Revising a nanobody against carboxymuconolactone decarboxylase

The target is a bacterial carboxymuconolactone decarboxylase, possibly a single domain of it.

Target sequence: MRAYEALGEATQQAGPLDAKTRALAKLGIAVGAWREGAVHSHTRRALDAGCSPDEIRHVVLLATTTLGFPSMMAALTWVEDVLQKK

Starting nanobody, numbered sequentially along the chain: QVQLQESGGGLVQAGGSLRLSCAASGRTSSIYLMGWFRQAPGKEREFVATILSRYDLTYYTDSVKGRFTISRDNAKNTVYLQMNSLKPDDTAVYYCAAALKLSPSMDLRKYFDYWGQGTQVTVSS

Predicted starting complex, target first:
Amino acid sequence: MRAYEALGEATQQAGPLDAKTRALAKLGIAVGAWREGAVHSHTRRALDAGCSPDEIRHVVLLATTTLGFPSMMAALTWVEDVLQKK
Amino acid sequence: QVQLQESGGGLVQAGGSLRLSCAASGRTSSIYLMGWFRQAPGKEREFVATILSRYDLTYYTDSVKGRFTISRDNAKNTVYLQMNSLKPDDTAVYYCAAALKLSPSMDLRKYFDYWGQGTQVTVSS
């Protein structure tokens, strides 16, 4: 197991958040970092954790006042890349 | 293909109000964003307001916040710009615009693929 994967697993176990809440939080972090690949990856992980498409989109919309509207819209396109492909 | 037709422009005194309308026709079910831009003489076309159709999420340029309200009527495929407390600086040709695809661009103008012909708004002092 690579060191960063071990760190990822440890942070998942470090607190009380359930799997869906952790997945949505990590998606929010990826949106805030404004990295297309990370947003794609965490959208898939959120779906796998049982999050609905609407929950996933809502995370992106919440970024409007933090990132600004154009940056939020770009992140929304990255989420939709995954959601529209299933 | 989407066609956009603006209406409601005109001459108004400072402090007054106008309501612009933009009727969309064609492939209107594919529209993600509708918005308003304006262009004053000698200036570049600038963003005014937009609405994200699925969520009714609105966004405004700072100079119009609190004075302008964008809204839509899904049944008529129409968006509105209610302009209150108008100032001479609001004088411009107002353009309706629509986006059928989302874009990762930071430039809002690049999101919009379809444009109306514009309607003149003139605010006298």
């Amino acid at each position: 197991m690579r060191a960063y994967e071990a760190l990822g697993e440890a942070t998942q176990q470090a607190g009380p958040l359930d799997a869906k809440t952790r997945a949505l939080a990590k998606l929010g972090i990826a949106v805030g970092a404004w990295r297309e690949g990370a947003v794609h990856s965490h959208t898939r992980r959120a779906l796998d954790a049982g999050c609905s498409p609407d929950e996933i989109r809502h995370v992106v919309l919440l970024a409007t006042t933090t990132l600004g509207f154009p940056s939020m819209m770009a992140a929304l396109t990255w989420v939709e890349d995954v959601l529209q492909k299933k | 293909q989407v066609q956009l037709q603006e209406s409601g422009g005109g001459l108004v005194q400072a402090g007054g109000s106008l309501r612009l309308s933009c009727a969309a026709s064609g492939r209107t079910s594919s529209i993600y964003l509708m918005g308003w831009f304006r262009q004053a003489p000698g200036k570049e076309r600038e963003f005014v307001a937009t609405i994200l159709s699925r969520y009714d999420l609105t966004y405004y340029t700072d100079s119009v916040k609190g004075r302008f309200t964008i809204s839509r009527d899904n049944a008529k495929n129409t968006v509105y710009l209610q302009m209150n407390s108008l100032k001479p600086d609001d004088t411009a040709v107002y353009y309706c615009a629509a986006a059928l695809k989302l874009s990762p661009s930071m430039d809002l103008r690049k999101y919009f693929d379809y444009w109306g012909q514009g309607t003149q708004v003139t605010v006298s002092s």

All structures and binding outcomes here are computer predictions, and none has been measured in the lab.

Round 1 makes the replacement L102T in the nanobody's CDR3, which is predicted to be damaging. Threonine is smaller and more polar than leucine, but neither version has a reliable placement on the target, so contacts can't explain the result.

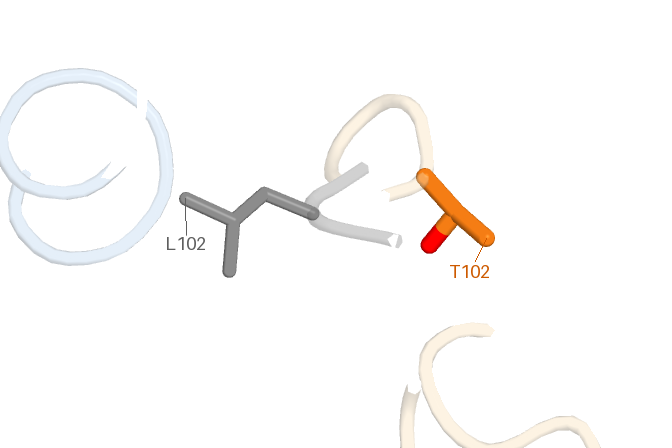
L102T, with the old binder laid onto the new pose, the old side chain gray and the new one orange; no target residue (blue in these close-ups) is near enough to draw. Here and below, any dashes link polar atoms that lie close in one sampled model; the text counts only contacts that most of the models share.

Round 2 tries L102N on the starting design, and the prediction is that it is damaging too. A polar amide replaces a greasy side chain, and the binding position stays uncertain.

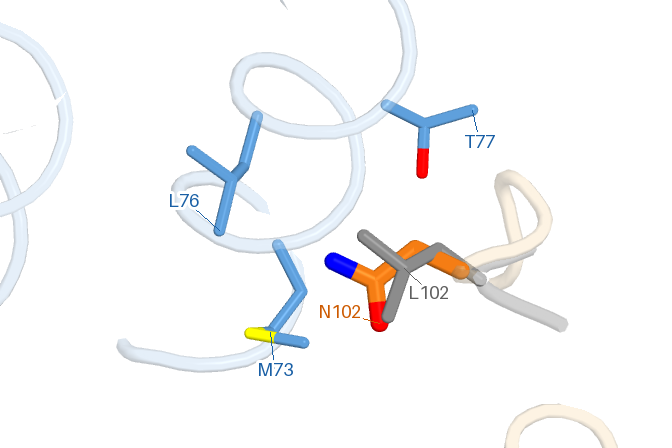
L102N with target residues M73, L76 and T77.

In round 3, Y59R + S103R is predicted to be damaging. This adds positive charge to both CDR2 and CDR3, with no trustworthy interface to show which matters.

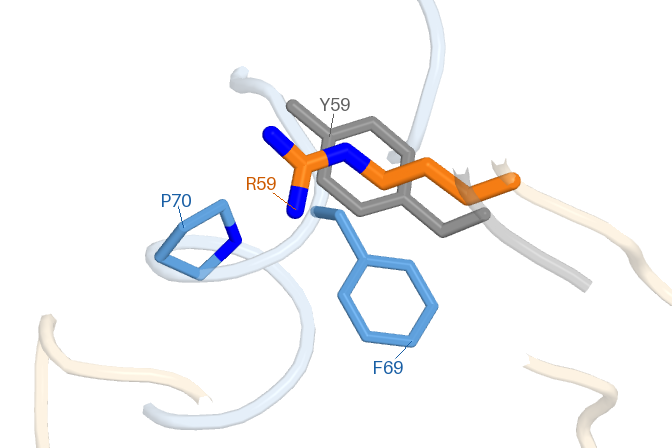
Y59R with target residues F69 and P70.

Round 4 takes Y59R alone, again with a damaging predicted effect. Trading this aromatic ring for arginine is therefore enough to hurt, though the docking is too uncertain to say why.

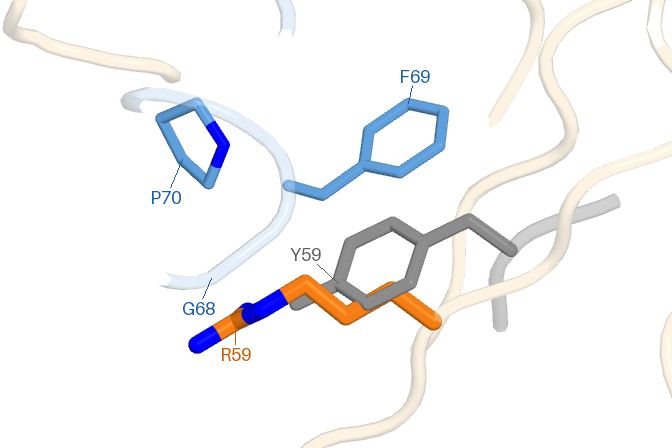
Y59R with target residues G68, F69 and P70.

For round 5, Y55K in CDR2 is predicted to be damaging. Another ring gives way to a flexible, charged side chain, and the nanobody still finds no definite site.

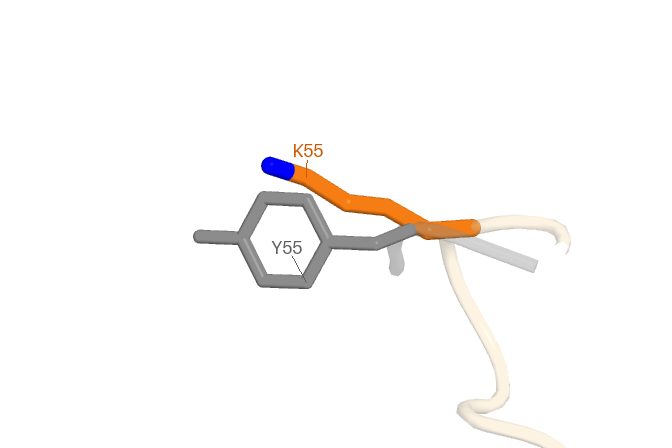
Y55K, with the old binder laid onto the new pose and no target residue near enough to draw.

Round 6 combines Y55R + Y59F, a pair predicted to be damaging. Binder position 55 gains a charge while 59 loses only its hydroxyl, and there are no dependable contacts to separate their effects.

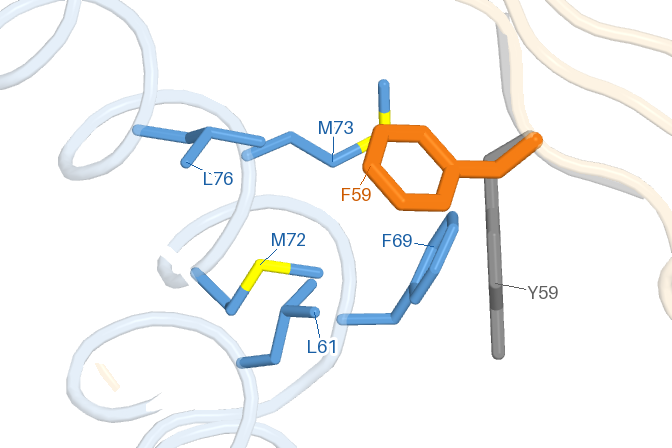
Y59F, with the old binder laid onto the new pose, and target residues L61, F69, M72, M73 and L76.

Y32P + S105T, in round 7, is predicted to be tolerated, with about no change. Neither the CDR1 proline nor the CDR3 threonine touches the target consistently. The starting sequence remains the best design so far.

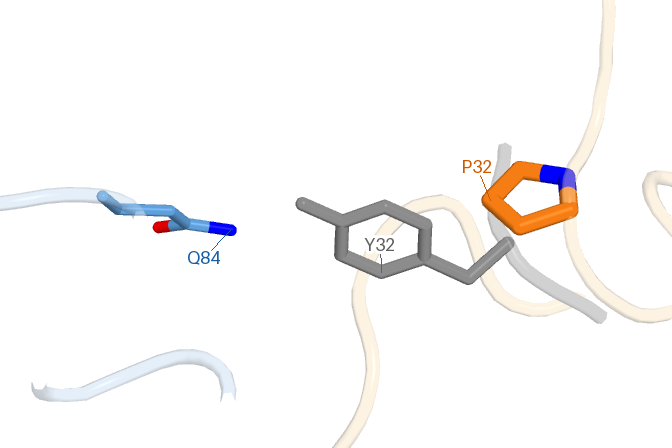
Y32P with target residue Q84.

Round 8 brings L57I + P104A, which is predicted to be advantageous, and a credible interface appears. In CDR2, I57 rests against the target's L61 and F69, a hydrophobic surface that suits a branched aliphatic side chain. In CDR3, A104 only grazes target A74 and T77, though removing proline may let the loop settle differently. Neither replacement can take sole credit, and both are carried forward.

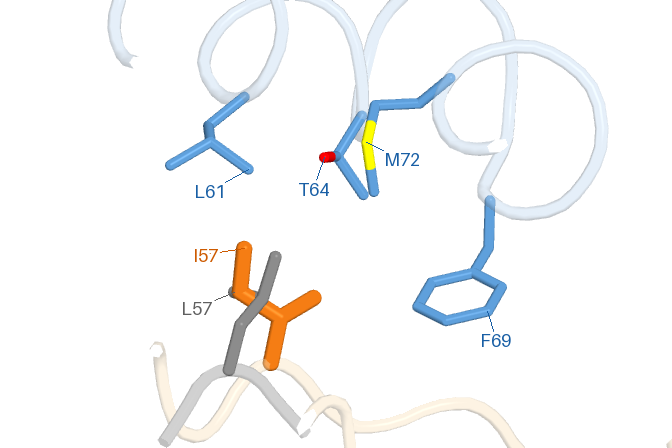
L57I with target residues L61, T64, F69 and M72.

In round 9, L102N + M106H is predicted to be severely damaging. Beforehand, the binder's L102 lies against target L76, T77 and E80, and its M106 against target W34 and P70. Afterwards the nanobody can no longer be placed reliably. Making both CDR3 side chains more polar plausibly costs too much hydrophobic contact, and the pair is dropped.

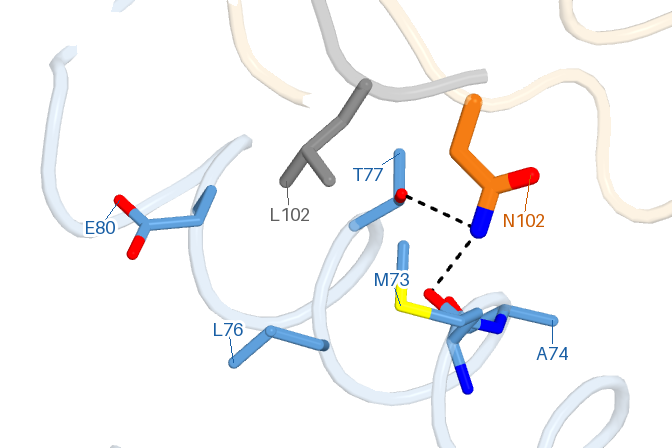
L102N with target residues M73, A74, L76, T77 and E80.

Round 10 introduces L52F + Y111W, and the predicted effect is advantageous. In CDR2, leucine 52 reaches target F69 and M73, while phenylalanine adds L61, M72 and L76. In CDR3, tyrosine 111 meets target M73, while tryptophan also covers F69 and P70. The larger ring systems seem to fill out this nonpolar face, where flexible methionines can mold around them.

Elsewhere, the binder's A104 settles against target A74, but its L33 loses target M73 and its M106 loses target W34 and P70. Even so, this becomes the best design so far.

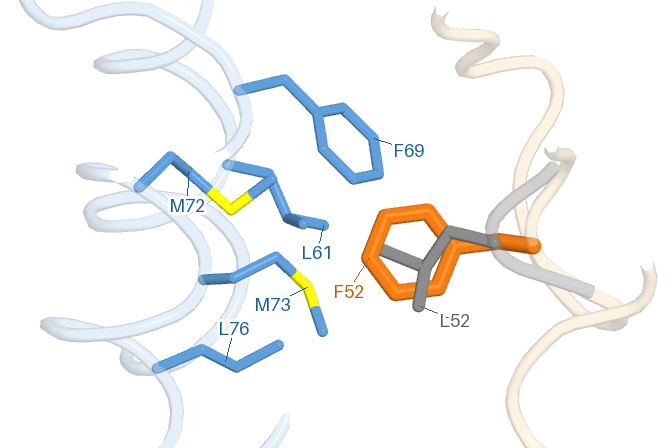
L52F with target residues L61, F69, M72, M73 and L76.

Round 11, Y59T + L102V, is predicted to be very damaging. The binder's Y59 had covered target F69 and P70, and its L102 had met target M73, L76 and E80. With both shortened, the model loses any clear binding position. Lost packing is a likely cause, but the blame can't be divided.

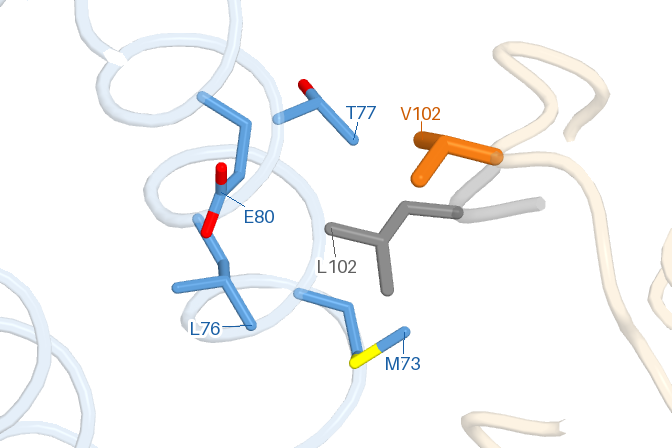
L102V, with the variant laid onto the earlier design's pose, and target residues M73, L76, T77 and E80.

Round 12 returns to L102T, now predicted to be tolerated. Threonine keeps leucine's contacts with target M73 and L76, gives up E80, and both touches and hydrogen bonds to T77. The backbone of binder S103 also bonds to that threonine on the target, while binder Y32 and L33 pick up target L76 and M73 respectively.

These gains may offset the smaller side chain. The same replacement hurt in round 1, so its effect depends on the surrounding design. With no net gain, leucine stays.

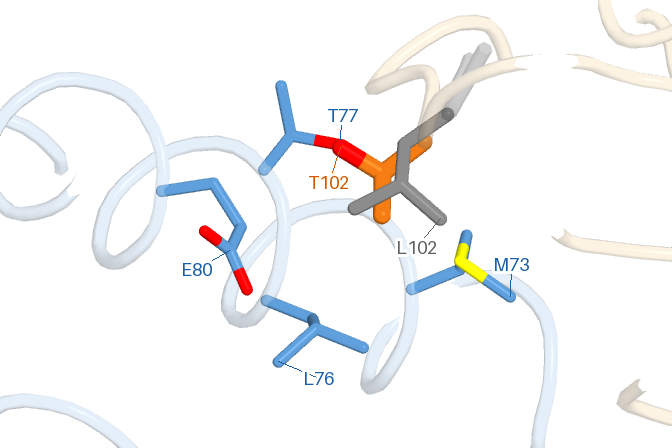
L102T with target residues M73, L76, T77 and E80.

In round 13, R54Y in CDR2 is predicted to be damaging. The binder's arginine forms a salt bridge with the target's D54, although it also sits near the target's positively charged R57. Tyrosine makes no lasting contact. The salt bridge appears to be worth more than relief from that repulsion, so arginine is retained.

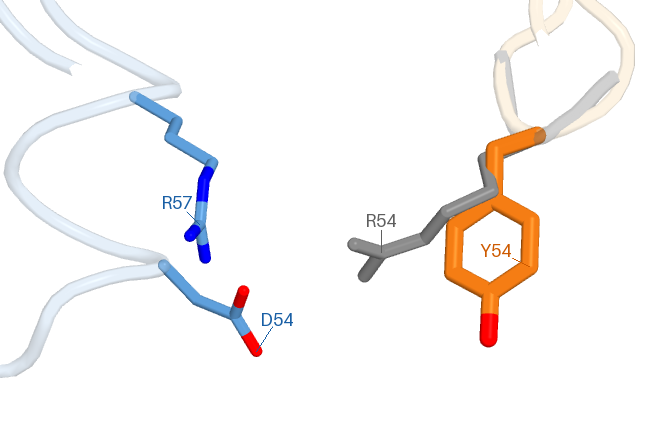
R54Y with target residues D54 and R57.

The prediction for round 14, L108P in CDR3, is advantageous. Neither leucine nor proline has a persistent contact with the target, so the effect looks indirect. Binder M106 regains target W34 and P70, and binder L33 regains target M73, while binder F52 loses target L61. Proline restricts the backbone and may hold CDR3 in a shape that presents M106 better. It is carried forward.

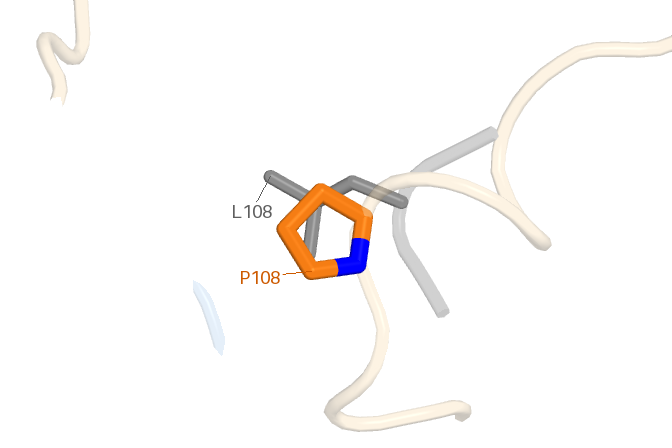
L108P, with no target residue near enough to draw.

Round 15 restores two starting residues with A104P + W111Y and is predicted to be damaging. Proline 104 adds target T77 to alanine's contact with A74, and binder F52 recovers target L61. Tyrosine 111 keeps target F69 and M73 but misses P70, which tryptophan reaches. The smaller ring or the constraint of proline at 104 could be responsible, and neither is kept.

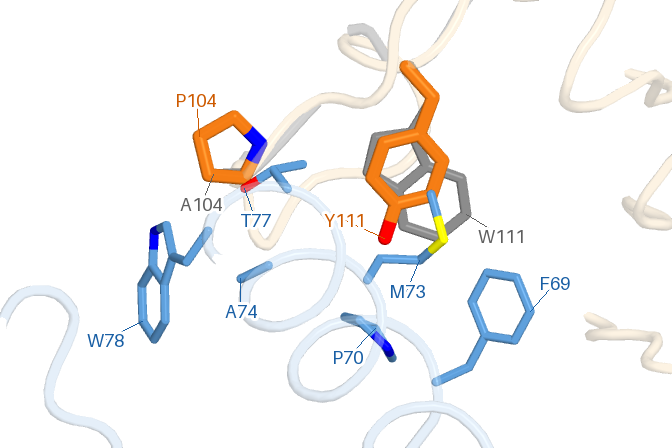
W111Y and A104P with target residues F69, P70, M73, A74, T77 and W78.

In round 16, Y32F + L102Y is predicted to be advantageous. Binder position 32 goes from no regular contact to a light brush with target M73. At 102, leucine's contacts with target M73 and L76 give way to tyrosine's with L76, T77 and E80. A ring with a polar tip seems suited to this mixed stretch of helix.

The backbone of binder S103 also gains a hydrogen bond to target T77, binder A104 comes against that same residue, and binder F52 regains target L61. The pair is adopted, with the credit shared.

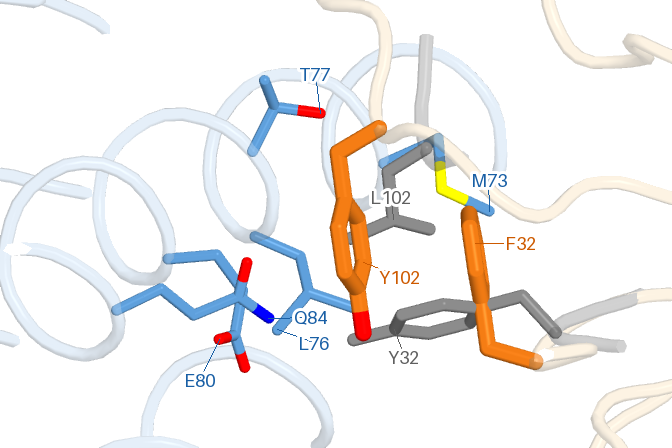
L102Y and Y32F with target residues M73, L76, T77, E80 and Q84.

Round 17 tries A104V, which is predicted to be damaging. The binder's alanine nestles against target A74, T77 and W78, whereas valine holds only T77 and W78. The branched side chain is probably too bulky to sit as close to the helix, so alanine stays.

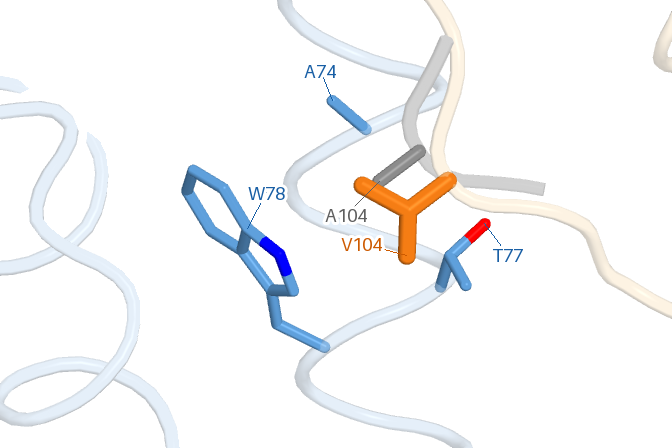
A104V with target residues A74, T77 and W78.

For round 18, Y102I is predicted to be damaging. Isoleucine keeps target L76 and T77 but trades E80 for M73, and binder F32 gains target L76. Meanwhile the backbone bond from binder S103 to target T77 disappears, binder A104 loses target W78, and binder M106 loses target S71. This suggests tyrosine helps seat the neighboring stretch of CDR3 in a way that hydrophobicity alone does not.

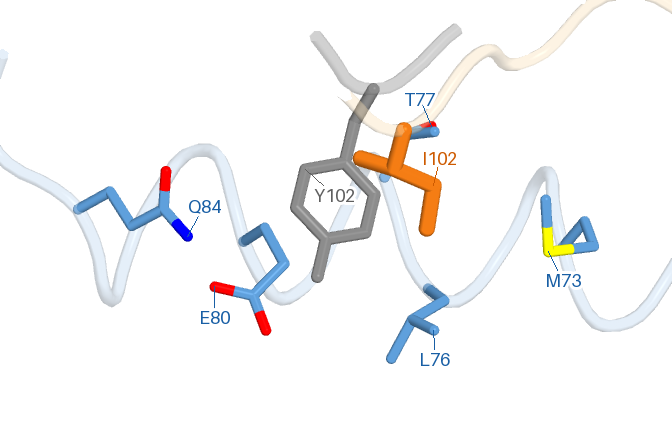
Y102I with target residues M73, L76, T77, E80 and Q84.

The best design overall comes from round 16 and carries Y32F + L52F + L57I + Y102 in place of L102 + P104A + L108P + Y111W. It is predicted to be far better than the start, with a confidently modelled interface.

Final sequence: QVQLQESGGGLVQAGGSLRLSCAASGRTSSIFLMGWFRQAPGKEREFVATIFSRYDITYYTDSVKGRFTISRDNAKNTVYLQMNSLKPDDTAVYYCAAALKYSASMDPRKWFDYWGQGTQVTVSS

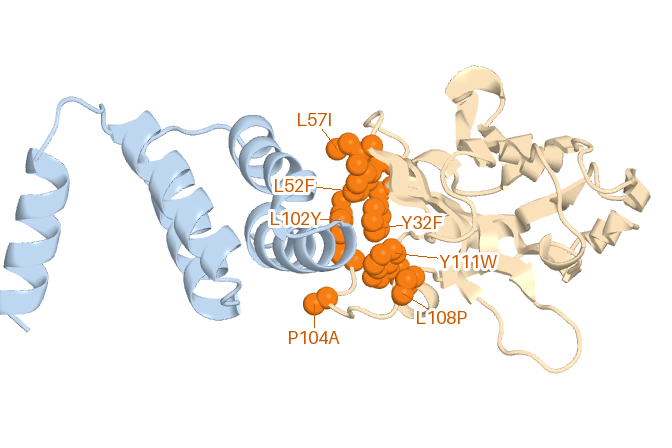
The whole final complex, with the target pale blue, the binder pale orange and side chains that differ from the start as orange spheres.

The predictions favor broad aromatic and aliphatic coverage of the target's helical patch of L61, F69, P70, M72, M73 and L76. Binder F52 and W111 supply large rings, I57 supplies a branched hydrophobe, and Y59 covers target F69 and P70, with support from binder L33, T50 and Y55. In CDR3 they favor tyrosine at 102 along target L76, T77 and E80, a backbone hydrogen bond from S103 to target T77, and a small alanine at 104. Methionine at 106 reaches target W34, P70 and S71, apparently helped by proline at 108. Arginine is preferred over tyrosine at binder 54, although its salt bridge is not evident in the final model.

The predictions argue against positive charge at binder 55 or 59, valine at 104 and isoleucine in place of Y102. The steepest predicted losses come from paired replacements that shrink 59 and 102 together or make 102 and 106 polar together.